# Editing a minibinder against a CoA-binding protein

Our target was a CoA-binding protein from Chloroflexota.

Target sequence: MRSEKEILEQSQIIAVVGATSKEKRPGNIAPNFLINCGFTIIPVNPMEESVHGIPCVPDLDSITEQIDIVSVFRRSDAVPEITDAAIRIKASAVWMQEGVEHQKSASKLQANNIDVISNRCIHCAINDHFPDGLKKDKS

Starting binder sequence: PRSRAAIVFEVLFLRFATAYDIAGDPEKARRLFEEARAFAESTTFKDEKEIEEVRDSLAYMRELLQ

In silico complex, binder last:
């Protein structure tokens, strides 16, 4: 299992499950921050057309790109179905935000060789590991 | 370009919003609001735009916690 720093350094494409255009919501703030770091964001929300000008997909199964991180901004009871989808698409990591955790799902992801970060603020991790800022190469 | 102070405040706000909206933990949300307020009171922000954004965000958090 890679460290949080290794996951952040090696990742480019992040699918944000629970992304939303509603201002002041976690699913709005986090994708904006990640875009500013230079990550490529795929917002996942079946109820919205776009987030920060990027078209939404209705589910993880709709994504044809290899996903480096599935970033979870949904209640913990949604984690099992997100986990099953992450396994189907062979995502490289699942990052459950602070306040989001599900032990059975974390064990299932690990058994399928998918790195897991649970109950951890991705902004905090970026700031902790990259105090001078993280800038991704967008090429 | 955002100052380092604005970025730190945004992280506290994100943590507040996650505790409130996603975790359903109003006690944690209240503690994060108090931390965000204390940070804002002890910190100098870059310009009036950042100050207004911080003020609006604190008002929003206060309103949700009523």
């Amino acid at each position: 299992m890679r460290s949080e720093k290794e996951i952040l350094e090696q990742s480019q494409i992040i699918a944000v499950v629970g992304a939303t255009s509603k201002e002041k919501r976690p699913g709005n703030i986090a994708p904006n921050f990640l875009i500013n770091c230079g990550f490529t964001i795929i917002p996942v929300n079946p109820m919205e057309e776009s987030v920060h000008g990027i078209p939404c997909v209705p589910d993880l199964d709709s994504i044809t790109e290899q996903i480096d991180i599935v970033s979870v901004f949904r209640r913990s009871d949604a984690v099992p179905e997100i986990t099953d989808a992450a396994i189907r698409i062979k995502a490289s990591a699942v990052w459950m935000q602070e306040g989001v955790e599900h032990q059975k799902s974390a064990s299932k992801l690990q058994a399928n060789n998918i790195d897991v970060i649970s109950n951890r603020c991705i902004h905090c991790a970026i700031n902790d590991h990259f105090p001078d800022g993280l800038k991704k190469d967008k090429s | 370009p955002r100052s380092r102070a604005a970025i730190v405040f945004e992280v506290l706000f994100l943590r507040f919003a996650t505790a409130y909206d996603i975790a359903g933990d109003p006690e944690k949300a209240r503690r994060l609001f108090e931390e965000a307020r204390a940070f804002a009171e002890s910190t100098t922000f870059k310009d009036e735009k950042e100050i207004e954004e911080v003020r609006d965000s604190l008002a929003y958090m206060r309103e949700l916690l009523q």

Every structure and outcome here was computed rather than measured, so real binding may differ.

## Step 1: L14Y, R15Y and Y60D

In our computational screen, L14Y, R15Y and Y60D together were predicted to weaken binding greatly. On the binder's first helix, Leu14 had rested against the target's Pro26, Ile29, Ala30 and His123, while Arg15 formed a salt bridge with its Glu98. On the third helix, Tyr60 had touched target Lys24. The variant could not be placed reliably, so we had no new contacts to read, and we kept the starting design.

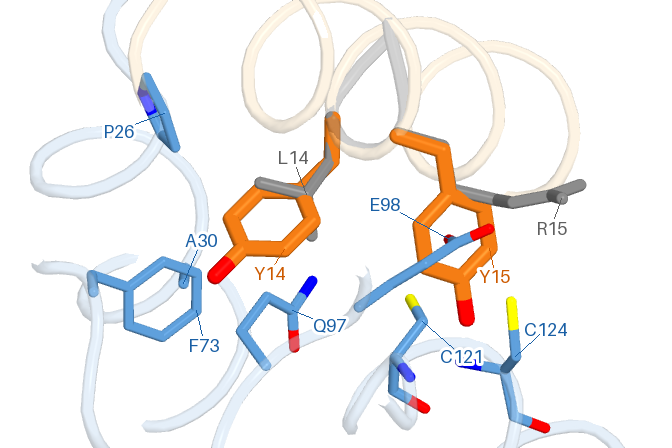
L14Y and R15Y, laid onto the earlier pose near target Pro26, Ala30, Glu98 and Cys121, with old side chains gray, new ones orange and target residues blue. Throughout, dashed lines are the polar contacts of just the one model drawn; the discussion ignores those that don't recur across predictions.

## Step 2: L14E, R15G and I22V

Predicted binding with L14E, R15G and I22V worsened sharply, again without a trustworthy pose. These edits put a charge in a largely nonpolar site, removed the arginine side chain, and shortened the binder residue lying against target Pro26, Phe73 and Arg74. Any of those changes could have been costly.

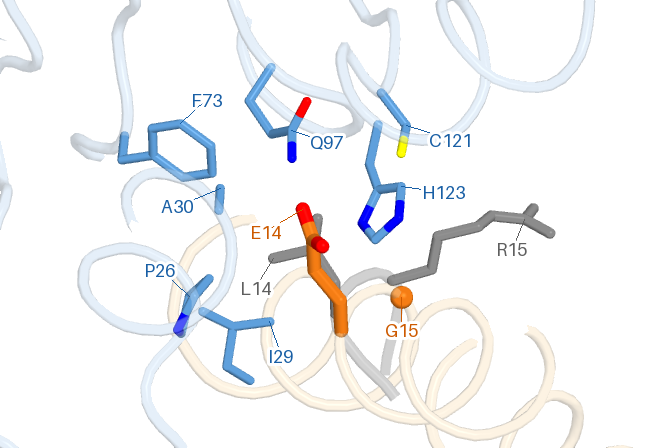
L14E and R15G, with target Pro26, Ile29, Ala30, Cys121 and His123.

## Step 3: I7S, K28E and Y60F

I7S, K28E and Y60F appeared detrimental to modelled binding. The binder's Phe60 still touched target Lys24, and Ser7 gave up only a glancing contact with target Asn127. On the second helix, however, Glu28 lost the lysine's salt bridge to target Glu98. Replacing attraction with like charge was a plausible cause, though not an isolated one.

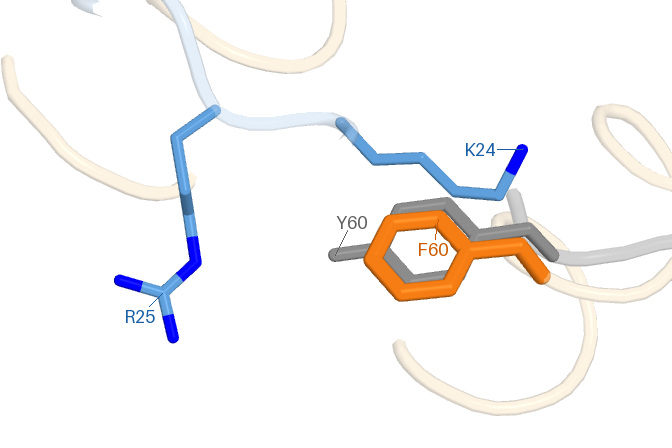
Y60F, with target Lys24 and Arg25.

## Step 4: V8Q

Scoring V8Q suggested essentially unchanged binding to the target in the model. The binder's Val8 had no stable partner, and glutamine only brushed target Asn127, as you might expect at an interface's edge. The starting design remained the running best.

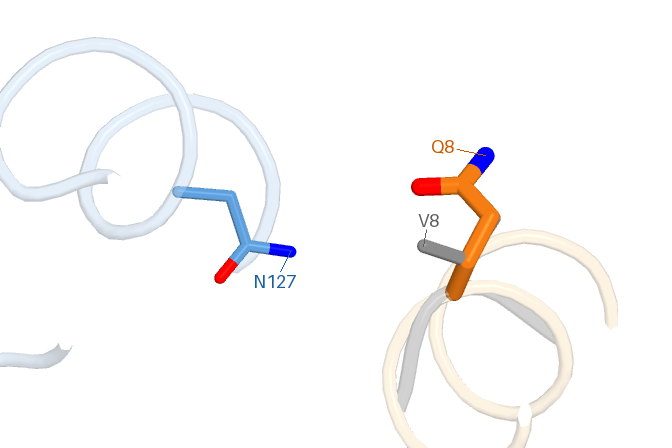
V8Q, with target Asn127.

## Step 5: A17L

In our screen, A17L was predicted to strengthen binding. On the first helix, alanine had reached only target Pro26, whereas leucine also lay against Lys24 and Arg25. Those charged residues have long hydrocarbon stems, and covering them probably helped. Elsewhere, binder Val11 gained contact with target Phe33, while binder Asp21 lost its salt bridge to Arg25. We carried A17L forward.

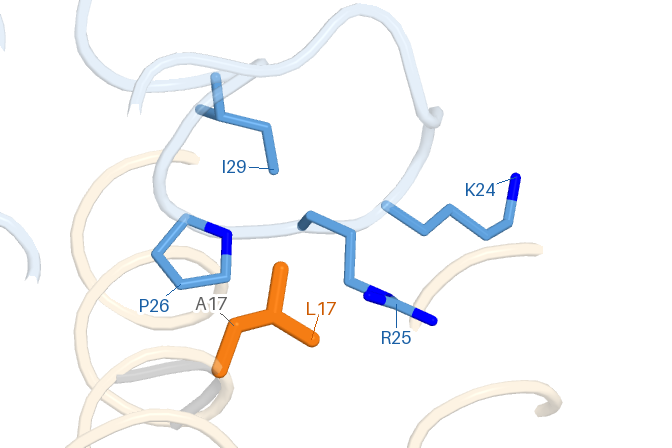
A17L, with target Lys24, Arg25, Pro26 and Ile29.

## Step 6: R15Y

Predicted binding with R15Y alone worsened greatly, and no reliable pose emerged. The binder's arginine had done two jobs, lying along target Cys121 and Cys124 and pairing with Glu98. Tyrosine offers neither that charge nor that flexibility, which probably explained the loss. This edit might have been enough to account for step 1.

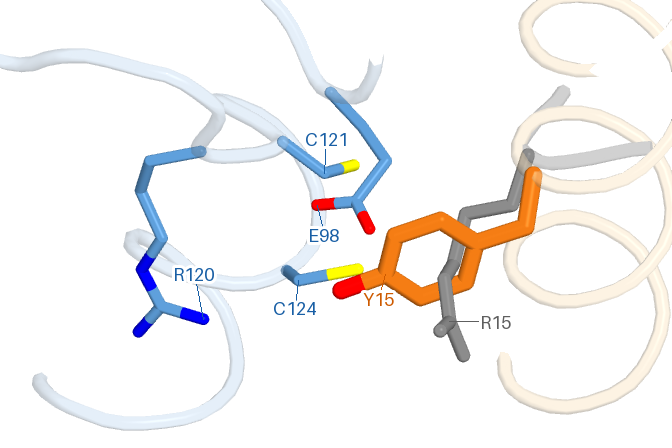
R15Y, with target Glu98, Arg120, Cys121 and Cys124.

## Step 7: V11R and S57N

V11R and S57N appeared beneficial to modelled binding. Binder Val11 had touched target Phe33 and His123. Arginine left Phe33, kept His123, reached Cys124 and hydrogen-bonded to Asn127. On the third helix, Asn57 made a hydrogen bond to target Lys24, where serine had no lasting contact.

The binder also gained a salt bridge from Arg4 to target Asp132 and a hydrogen bond from Glu10 to target His123. We could not divide the credit, and both edits joined the running best.

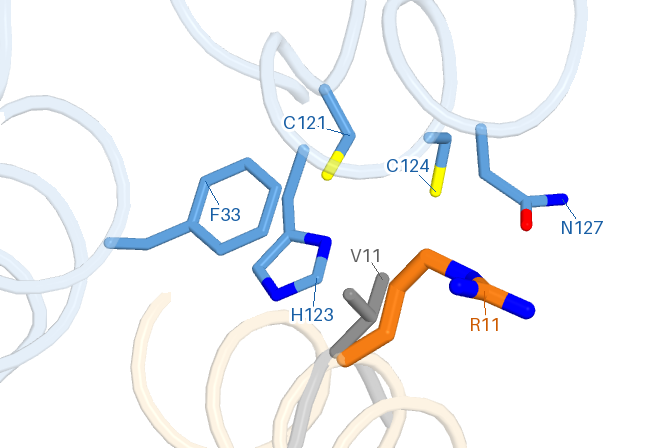
V11R, with target Phe33, His123, Cys124 and Asn127.

## Step 8: E10Q and R11W

Scoring E10Q with R11W suggested poorer predicted binding. The binder's Gln10 left target Ile29 and His123 for Phe33, and Trp11 also touched Phe33. The hydrogen bonds from both positions disappeared, and binder Arg4 traded its salt bridge for a hydrogen bond to target Asn127. The aromatic contact apparently did not repay the polar losses.

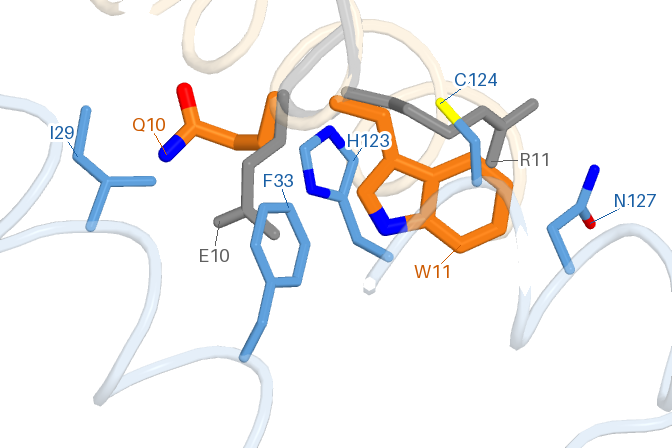
R11W and E10Q, with target Ile29, Phe33, His123 and Asn127.

## Step 9: R11N

Our screen predicted that R11N would weaken binding. The shorter binder side chain still touched target His123 and Cys124 and hydrogen-bonded to Asn127, but no longer packed against that asparagine. Binder Arg4 also lost its salt bridge. So the hydrogen bond alone did not seem sufficient.

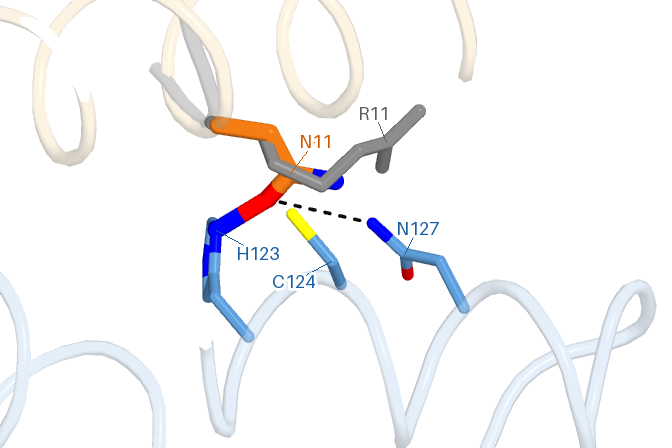
R11N, with target His123, Cys124 and Asn127.

## Step 10: G24E

Predicted binding with G24E held about level. In a binder loop where glycine had no regular partner, glutamate formed a salt bridge with target Arg75. Such pairs can gain little when water competes for both charges, which may have applied here. We left the running best as it was.

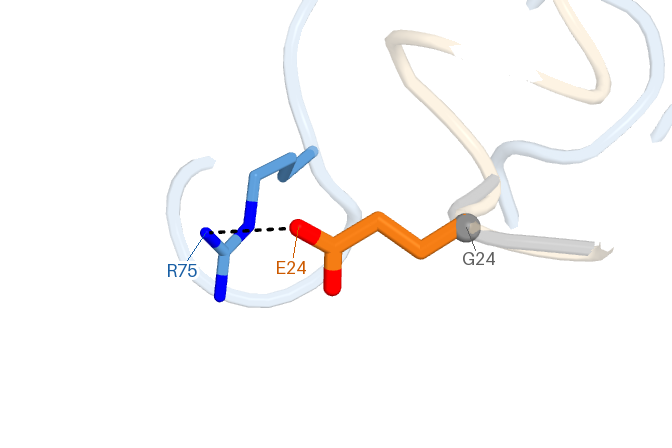
G24E, with target Arg75.

## Step 11: E10K and K28M

E10K and K28M appeared highly detrimental to modelled binding. The binder's Lys10 kept contact with target Ile29 but lost His123. Met28 still touched target Glu98 but could not form a salt bridge. Binder Arg4 and Arg11 lost their polar links too, although Asp21 regained its bridge to target Arg25. Both edited positions had kept some packing, so their original charges probably mattered.

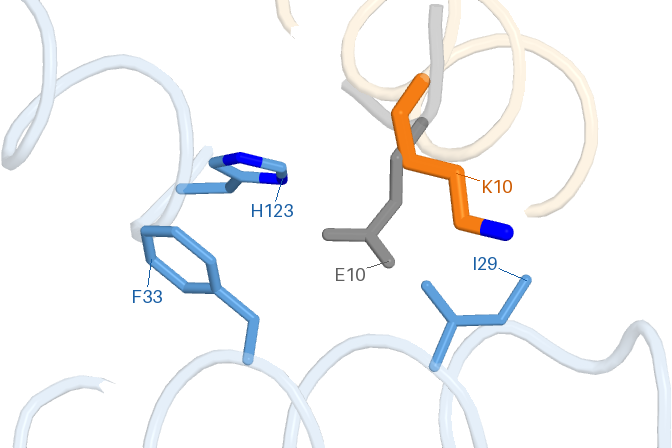
E10K, with target Ile29, Phe33 and His123.

## Step 12: R11N, I22W and K28Y

Scoring R11N, I22W and K28Y suggested much poorer predicted binding. The binder's Asn11 hydrogen-bonded to target His123 and Asn127, while Tyr28 replaced the Glu98 salt bridge with a hydrogen bond. Trp22 left target Arg74 and spread to Arg75, Gln97 and Val100.

Meanwhile, binder Leu14 lost target Ala30, and binder Asp21 lost Pro26. The bulky ring may have displaced the helix, but remember that R11N had already fared badly alone.

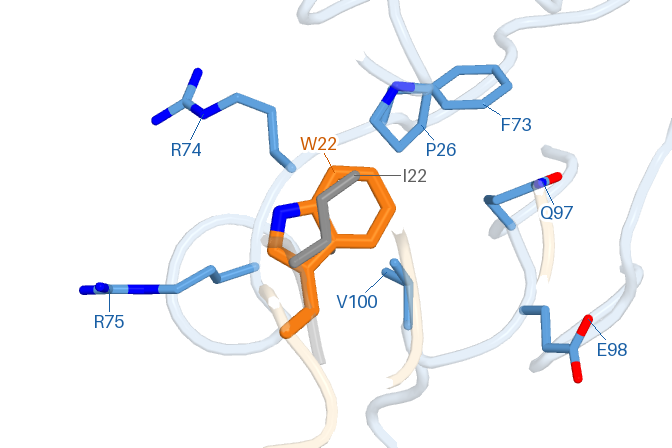
I22W, with target Pro26, Phe73, Arg74, Arg75, Gln97 and Val100.

## Step 13: R4Y, L17R and D21E

In our screen, R4Y, L17R and D21E were predicted to weaken binding. The binder's Tyr4 lost the link to target Asp132. Arg17 hydrogen-bonded to the backbone of target Lys24, but gave up some of leucine's packing and brought positive charge close to Arg25. Glu21 left target Pro26 and paired with Arg25, which evidently did not compensate.

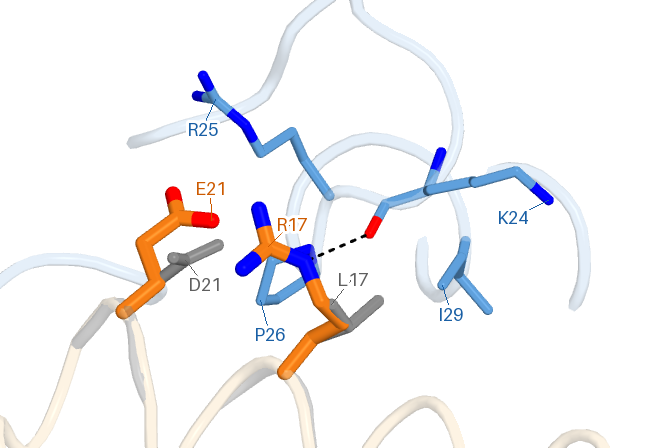
L17R and D21E, with target Lys24, Arg25 and Pro26.

## Step 14: L14Y and A23N

Predicted binding with L14Y and A23N worsened greatly. The binder's Tyr14 kept target Ile29, touched Cys121 and hydrogen-bonded to Gln97, but abandoned Pro26, Ala30 and His123. Asn23 only grazed target Arg75 and Gly99, whereas alanine had sat against the glycine. Binder Glu10 and Arg11 lost packing as well, despite new salt bridges elsewhere. Both replacements may have been too large for their sites.

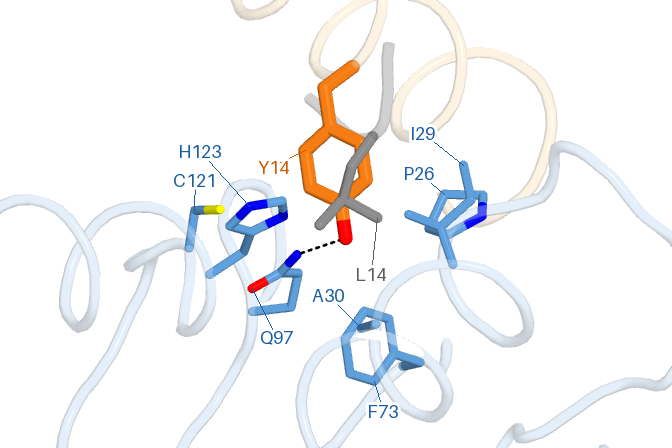
L14Y, with target Pro26, Ile29, Ala30, Gln97, Cys121 and His123.

## Step 15: F13Y and R15A

F13Y and R15A appeared severely detrimental to modelled binding. The binder's Tyr13 only skimmed target Lys24 and Ile29, where phenylalanine had packed. Ala15 lost the Glu98 salt bridge and both cysteine contacts, and binder Glu10 lost its hydrogen bond. This fitted a need for Arg15, although F13Y may have contributed.

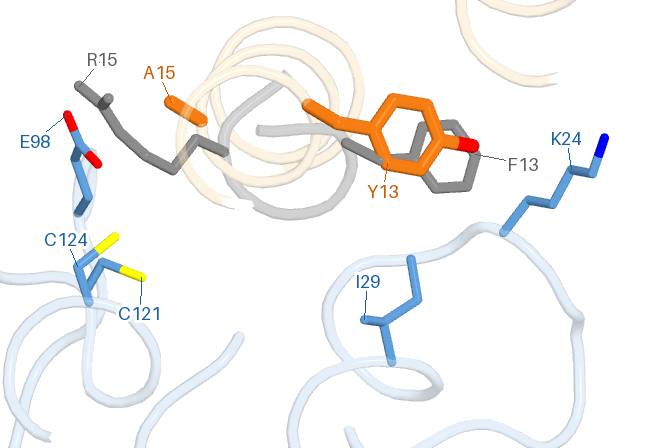
R15A and F13Y, with target Lys24, Ile29, Glu98, Cys121 and Cys124.

## Step 16: V8Q, R11E and G24E

Scoring V8Q, R11E and G24E suggested better predicted binding. The binder's Gln8 had no stable partner, and Glu24 only brushed target Arg75. Glu11 kept contact with target His123 and Cys124 and the hydrogen bond to Asn127, while binder Arg4 moved from target Asp132 to Pro131.

V8Q and G24E had each changed little alone, which pointed toward R11E without isolating it. Yet Glu11's contacts resembled those of the poorer Asn11, so they did not explain the gain. We kept all three edits.

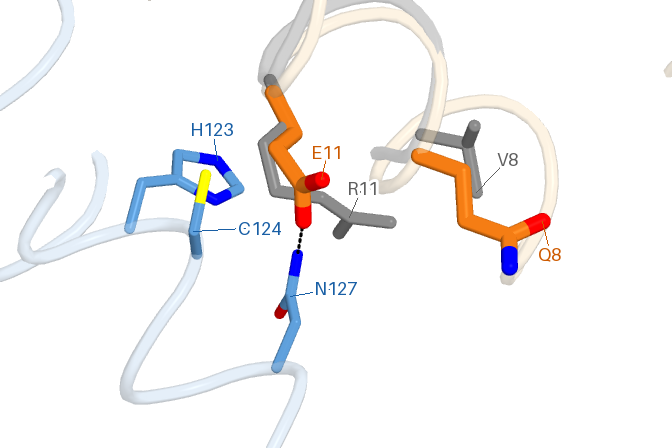
R11E and V8Q, with target His123, Cys124 and Asn127.

## What the predictions favored

That design was the overall best, with a confidently modelled interface and far better predicted binding than the start. It carried V8Q, V11E, A17L, G24E and S57N.

Final binder sequence: PRSRAAIQFEELFLRFLTAYDIAEDPEKARRLFEEARAFAESTTFKDEKEIEEVRDNLAYMRELLQ

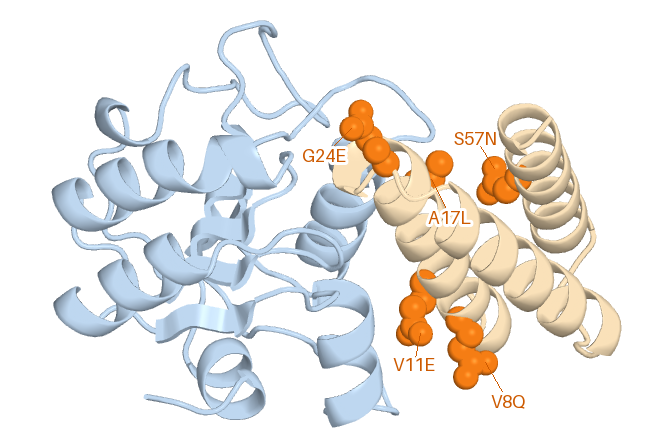
The final complex, with the target pale blue, the binder pale orange and side chains that differ from the start as orange spheres.

So what did this target want? The predictions favored nonpolar binder side chains along its Lys24-to-Ala30 stretch, namely Phe13, Leu14 and Leu17, with Ile22 against its Phe73 and little Ala23 against its Gly99. Around target Glu98, they favored the binder's positive Arg15 and Lys28. Single edits supported Arg15 and Leu17, while the rest depended on combined changes.

Near target His123 and Asn127, they favored binder Glu10 and a long, charged residue at position 11, with glutamate in the best design and arginine ahead of asparagine. At target Lys24, the best design offered Asp56, Asn57 and Tyr60.

The predictions argued against losing the positive charges beside target Glu98, putting bulky rings at binder positions 14, 15 or 22, and giving up close packing for an extra hydrogen bond or salt bridge.